# Engineering a nanobody against a DUF1285 protein

The target was a bacterial DUF1285 domain-containing protein.

Target sequence: MTETDTKDMAPCLIFIDKEGVWHHKGVEMVRRDFIRLFYQNMELDPDGCYVINWGGKPCYVEVEDTAFVVRNVHYVEDSKGEEDRFVLSLSDDTNEDLMPETLYVGDNNVMYCSVKNAVFPARFNRTAYYELVKHIEEKNDSYYLPVSGRDYEIKGISE

Starting nanobody, numbered sequentially along the chain: DVQLVESGGGSVQAGGSLRLSCAASGKTISDLVLGWFRQAPGKEREGVAAGSSIGDRTYYADSVKGRFTVSLDNAENTVYLQMNSLKPEDTALYYCAASEIYGAPLFRPESYDYWGQGTQVTVSS

All structures and binding outcomes described here were predicted by computation, and none was measured.

## Design 1: I101→D + P105→T

The CDR3 substitutions I101→D + P105→T were predicted to weaken binding greatly. In the starting nanobody, I101 rested against target Y104, and P105 against target D47 and G48. The variant had no reliable binding pose. Aspartate may have suited the aromatic neighbour poorly, or losing proline may have loosened the loop, but the effects could not be separated. The starting nanobody remained the incumbent, the best design so far.

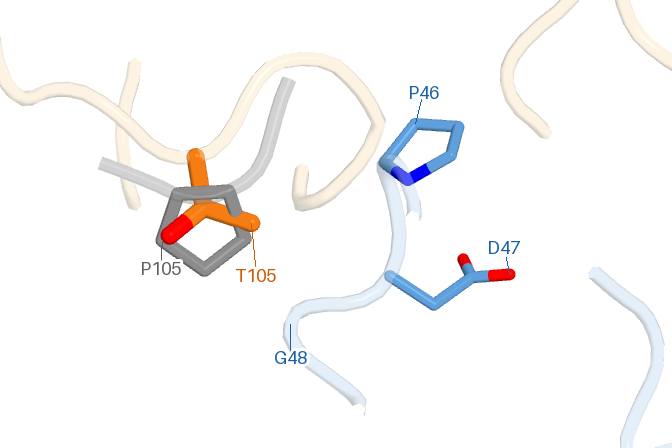
P105→T overlaid on the earlier pose near target P46, D47 and G48, with the old side chain gray, the new one orange and target residues blue. These views use one predicted model apiece and draw its polar contacts as dashes; a bond that most other predictions lack is treated as absent in the text.

## Design 2: R57→Y + P105→A

With R57→Y + P105→A, the modelled interaction became much weaker. R57, in CDR2, had touched target A118 and V119 and hydrogen-bonded to the A118 backbone. A rigid tyrosine might not reproduce that reach, while alanine offered less surface to target D47 and G48. No dependable pose emerged to test either idea, and the pair was dropped.

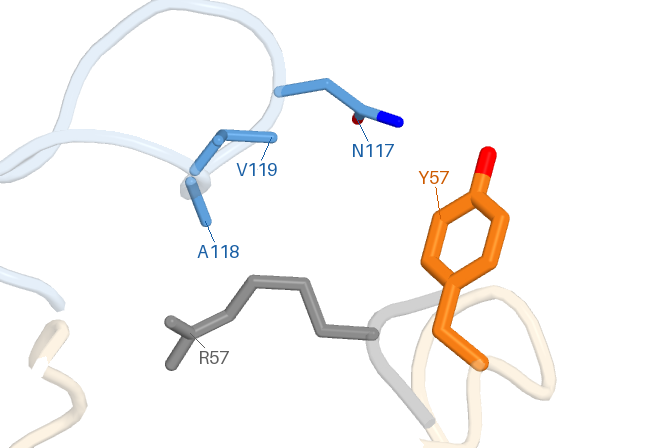
R57→Y superimposed on the earlier pose, beside target N117, A118 and V119.

## Design 3: R57→L + F107→L

Combining R57→L + F107→L also weakened predicted binding sharply, leaving the incumbent in place. A leucine side chain could not supply arginine's hydrogen bond to target A118. In CDR3, F107 had lain against target P46 and shared a backbone hydrogen bond with it. Aromatic rings stack well on proline, so either loss could have mattered, although the variant's own contacts were uncertain.

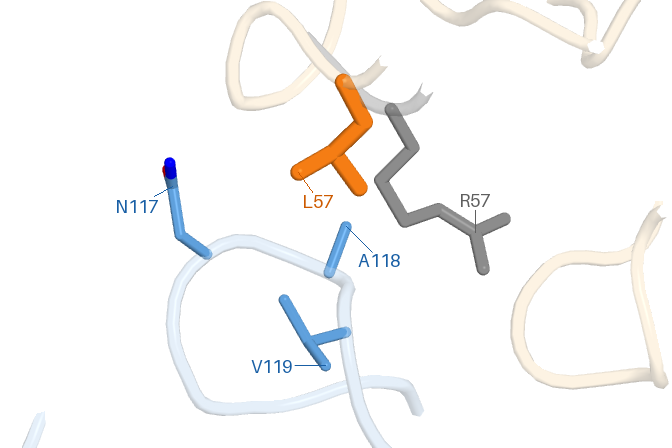
R57→L with target N117, A118 and V119.

## Design 4: G103→L

The single CDR3 substitution G103→L made the modelled interaction far weaker and was rejected. G103 had only grazed target S114 and P121, yet with leucine the nanobody could not be placed with confidence. Glycine fits tight spaces and permits unusual backbone angles, which could explain why a residue with so little contact mattered.

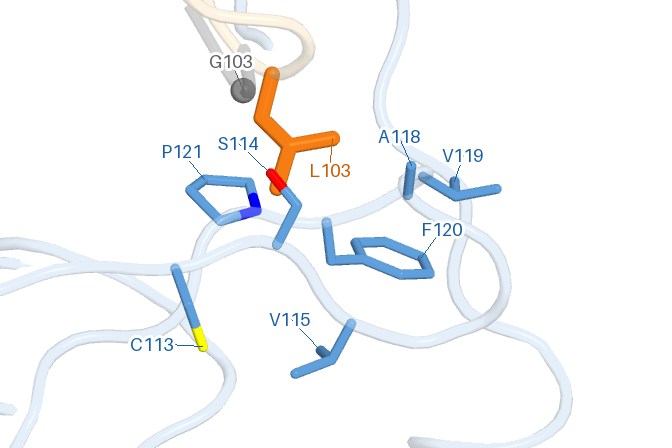
G103→L laid onto the earlier pose, among target residues including S114, F120 and P121.

## Design 5: G55→F + Y59→M

Predicted binding weakened greatly after G55→F + Y59→M, both in CDR2, and neither was kept. The G55 backbone had hydrogen-bonded to target N117, while Y59 had leaned on target P46. No convincing complex replaced that arrangement. Phenylalanine may have crowded the loop, or flexible methionine may have been a poor replacement for a ring against proline.

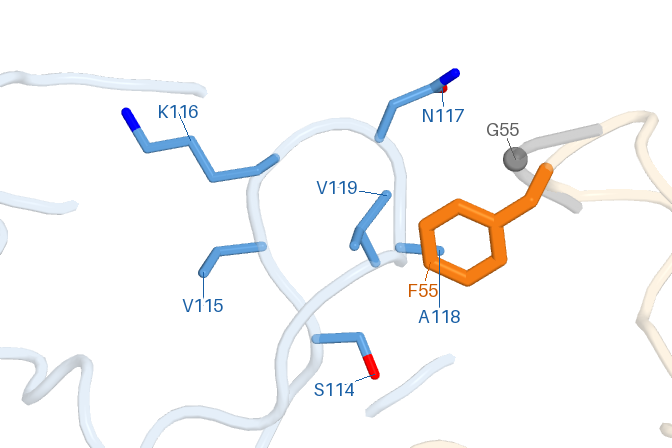
G55→F overlaid on the earlier pose, alongside the target stretch from S114 to V119.

## Design 6: G103→D

G103→D was predicted to weaken binding severely, so the incumbent stood. The light contact of glycine with target S114 and P121 again gave way to an uncertain pose. Since both a hydrophobic and a charged replacement had fared badly, the likely requirement was glycine's small size or backbone freedom.

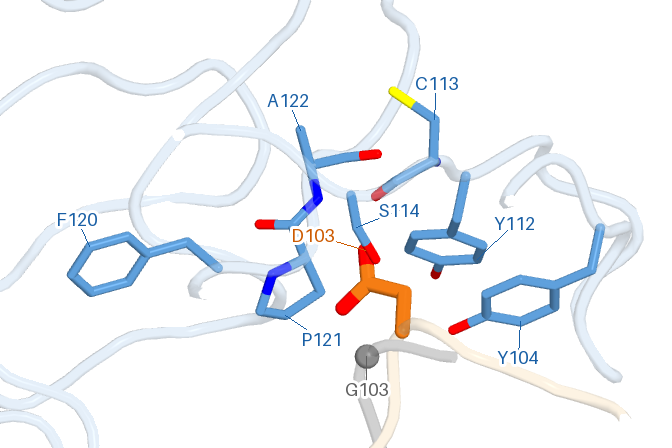
G103→D on the earlier pose, with target residues including Y104, S114 and P121.

## Design 7: D31→S + P105→K

The modelled interaction grew stronger with D31→S + P105→K, and this design became the incumbent. Position 31, in CDR1, made no persistent target contact before or after. K105 kept proline's packing against target D47 but not G48. Nearby, binder A104 gained contacts with target L44 and P121, while binder R57 lost its packing against target A118.

Lysine may have suited the acidic D47, although no salt bridge appeared, or replacing proline may have let CDR3 settle differently. A contribution from D31→S could not be excluded.

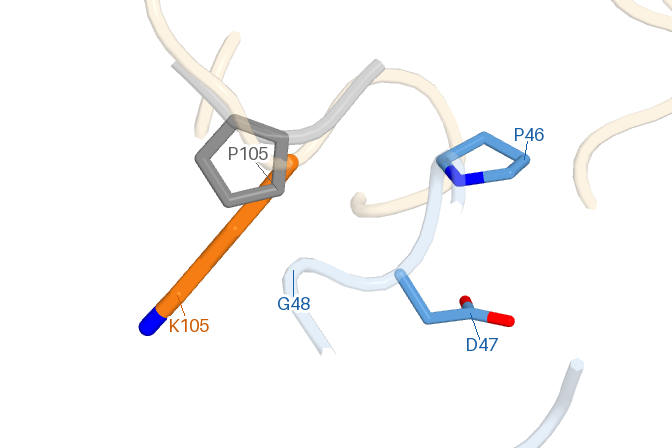
P105→K beside target P46, D47 and G48.

## Design 8: F107→G

Made on the new incumbent, F107→G greatly weakened predicted binding and was discarded. It removed the ring that had covered target P46, and no trustworthy pose remained. Glycine could in principle still form the backbone hydrogen bond, so the result suggested that the side chain mattered, either for packing or for holding the loop in shape.

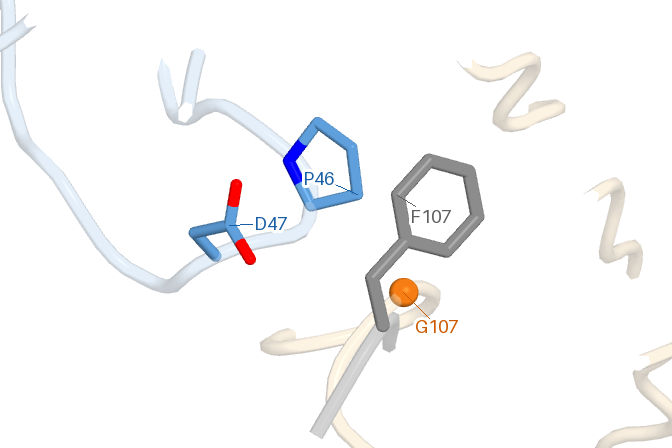
F107→G superimposed on the earlier pose, near target P46 and D47.

## Design 9: F107→Y

F107→Y likewise left the modelled interaction far weaker. Tyrosine preserved the ring that had met target P46 and added only a hydroxyl, yet the complex was no longer modelled reliably. The site may have lacked room or a hydrogen-bond partner for that group. An aromatic ring alone was evidently insufficient, and F107 stayed.

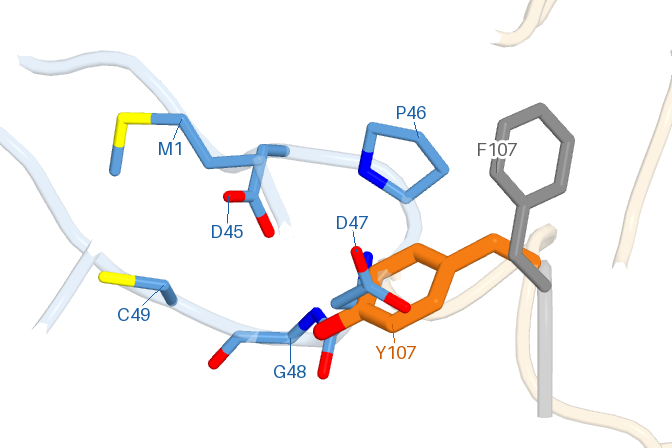
F107→Y laid onto the earlier pose, with target residues including D45, P46, D47 and G48.

## Design 10: G55→S + L106→Y

The pair G55→S + L106→Y was predicted to weaken binding and was not carried forward. G55 by then only brushed target N117, and serine brushed both N117 and A118. In CDR3, Y106 preserved the backbone hydrogen bond with target P46 but lost leucine's packing against it. That loss offered a plausible explanation, though serine might also have strained CDR2.

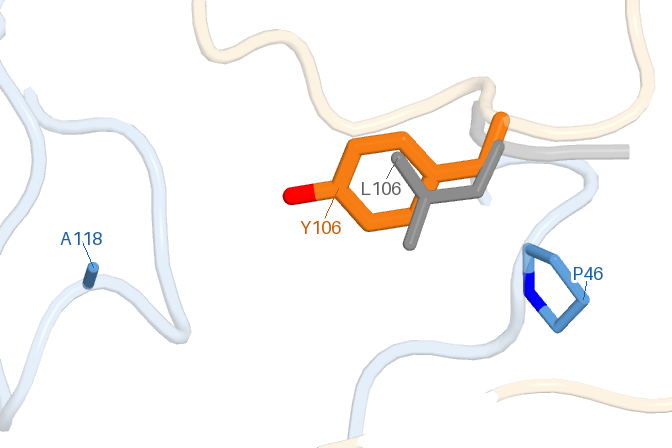
L106→Y with target P46 and A118.

## Design 11: Y102→M

Y102→M, in CDR3, strengthened the modelled interaction and was adopted. Tyrosine had packed against target T102 and made a backbone hydrogen bond to target S114, whereas methionine made only glancing contact with target Y104, S114 and A118. These contacts did not explain the gain. A slimmer, more flexible side chain may simply have been easier to accommodate.

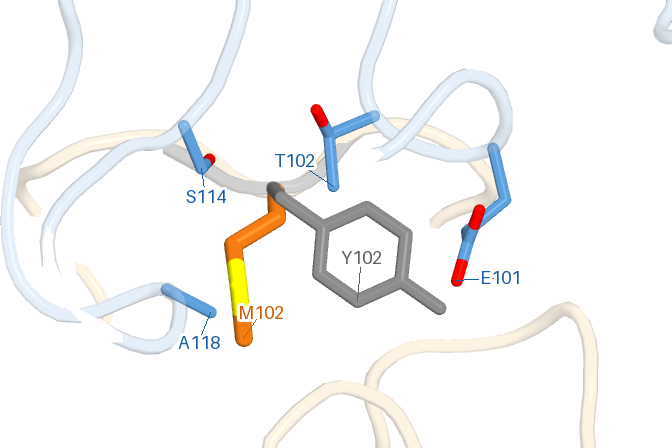
Y102→M among target E101, T102, S114 and A118.

## Design 12: K105→R + L106→P

After K105→R + L106→P, predicted binding was much weaker, and the incumbent was retained. K105 had been only lightly touching target P46, D47 and G48, but L106 had both packed against P46 and shared a backbone hydrogen bond with it. The variant's pose was unresolved. Proline lacks an amide hydrogen and restricts the backbone, making it the likelier cause, though arginine was not tested alone.

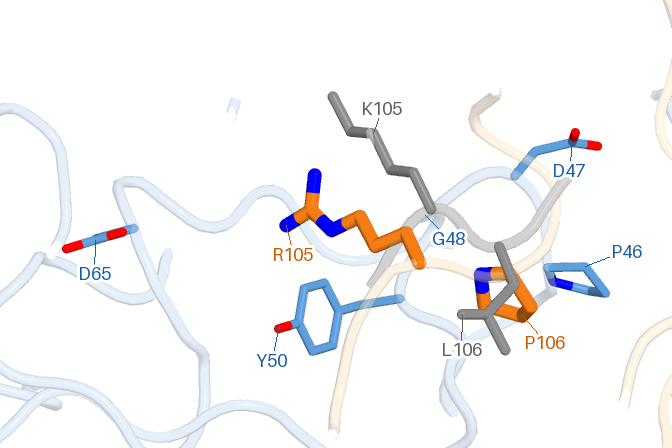
K105→R + L106→P near target P46, D47, G48, Y50 and D65.

## Design 13: R57→K + A104→H

R57→K + A104→H was predicted to strengthen binding, and both substitutions entered the incumbent. R57 had rested on target V119, whereas K57 had no lasting target contact. A104 had packed only against target P121, but H104 reached target L44, S114, F120 and P121 and hydrogen-bonded to S114 and the A118 backbone. Binder M102 also settled against target T102.

Histidine's flat ring and polar nitrogens seemed well matched to a site mixing hydrophobic surface with hydrogen-bond partners. It probably contributed, but the paired change left the credit unassigned.

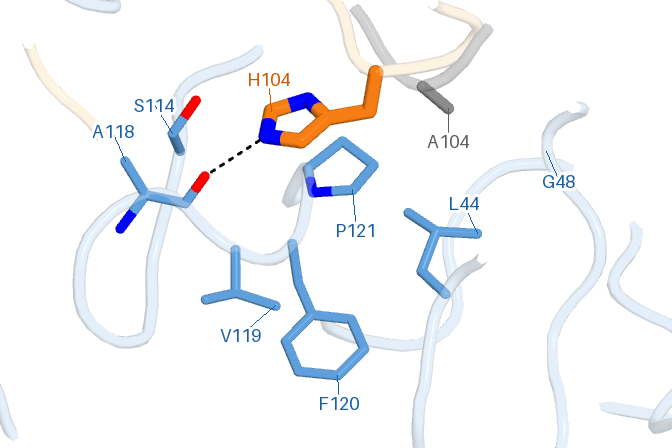
A104→H with target residues including L44, S114, A118, F120 and P121.

## Design 14: T58→R

With T58→R in CDR2, the modelled interaction became stronger again, giving a new incumbent. Neither threonine nor arginine made a stable contact with the target, so direct contacts offered no explanation. Longer-range attraction to the acidic target, or an effect on loop shape, was possible.

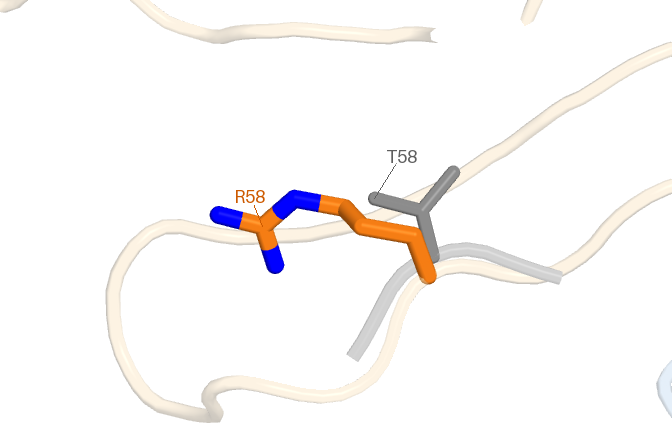
T58→R, with no target residue close enough to be drawn.

## Design 15: H104→A + L106→P

H104→A + L106→P weakened predicted binding drastically and was set aside. Alanine removed the ring and hydrogen bonds that had engaged the site around target S114, while proline threatened the backbone hydrogen bond to target P46. No credible pose was found. Earlier incumbents had tolerated A104, whereas both designs containing P106 lost their pose, which cast suspicion on proline without isolating it.

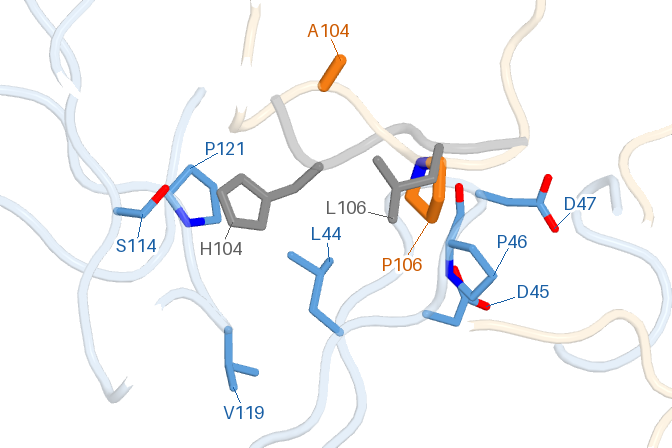
H104→A + L106→P overlaid on the earlier pose, near target residues including L44, P46, S114 and P121.

## Design 16: Y59→I

The modelled interaction became far weaker with Y59→I, and tyrosine was kept. Isoleucine still packed against target P46, as tyrosine had, and binder K57 even gained a hydrogen bond to the target A118 backbone. The contacts therefore did not account for the loss. A flat ring may have fitted P46 better than a branched aliphatic group, or better supported the nanobody's own loops.

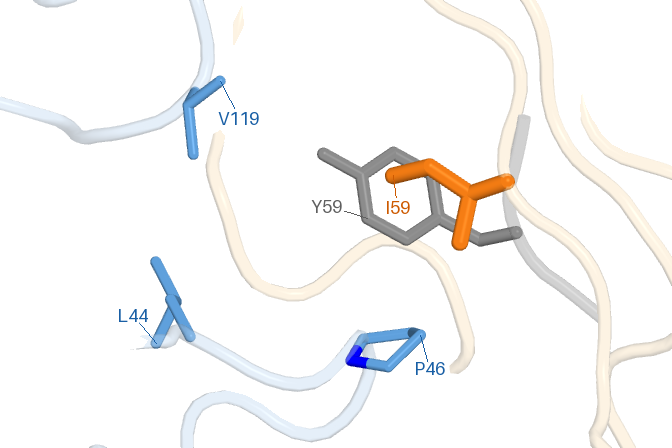
Y59→I beside target L44, P46 and V119.

## The final nanobody

Design 14 was the best overall, carrying D31→S + R57→K + T58→R + Y102→M + A104→H + P105→K. Its interface was modelled with confidence, and its predicted binding was far stronger than that of the starting nanobody.

Final sequence: DVQLVESGGGSVQAGGSLRLSCAASGKTISSLVLGWFRQAPGKEREGVAAGSSIGDKRYYADSVKGRFTVSLDNAENTVYLQMNSLKPEDTALYYCAASEIMGHKLFRPESYDYWGQGTQVTVSS

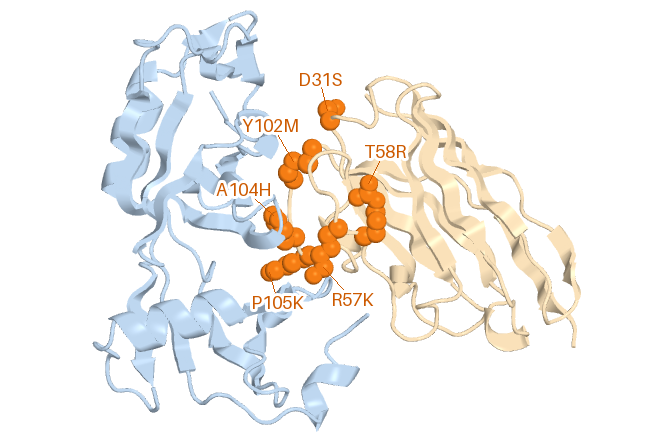
The final complex, with the target pale blue, the nanobody pale orange and side chains that differ from the start shown as orange spheres.

## What the target wanted from a binder

The predictions favored an interface carried mainly by CDR3. Binder L106 and F107 formed backbone hydrogen bonds with target P46, binder Y59 and F107 packed against it, and binder R108 hydrogen-bonded to the target D47 backbone. Phenylalanine was preferred at 107 and tyrosine at 59. Alongside them, the favored arrangement was glycine at 103 followed by histidine at 104, a ring able to pack and hydrogen-bond among target L44, S114, A118, F120 and P121.

Hydrophobic side chains covered the neighbouring surface, with binder I54 and M102 against target T102 and binder I101 against target Y104 and K155. Binder E100 formed a salt bridge with that lysine. Binder K27 and D62 lay near like charges, target K155 and D5 respectively, but neither was varied.

The predictions argued most directly against leucine or aspartate at binder position 103, glycine or tyrosine at 107, and isoleucine at 59. Proline at 106, aspartate at 101 and replacements for G55 also looked unfavorable, although that evidence came only from paired substitutions.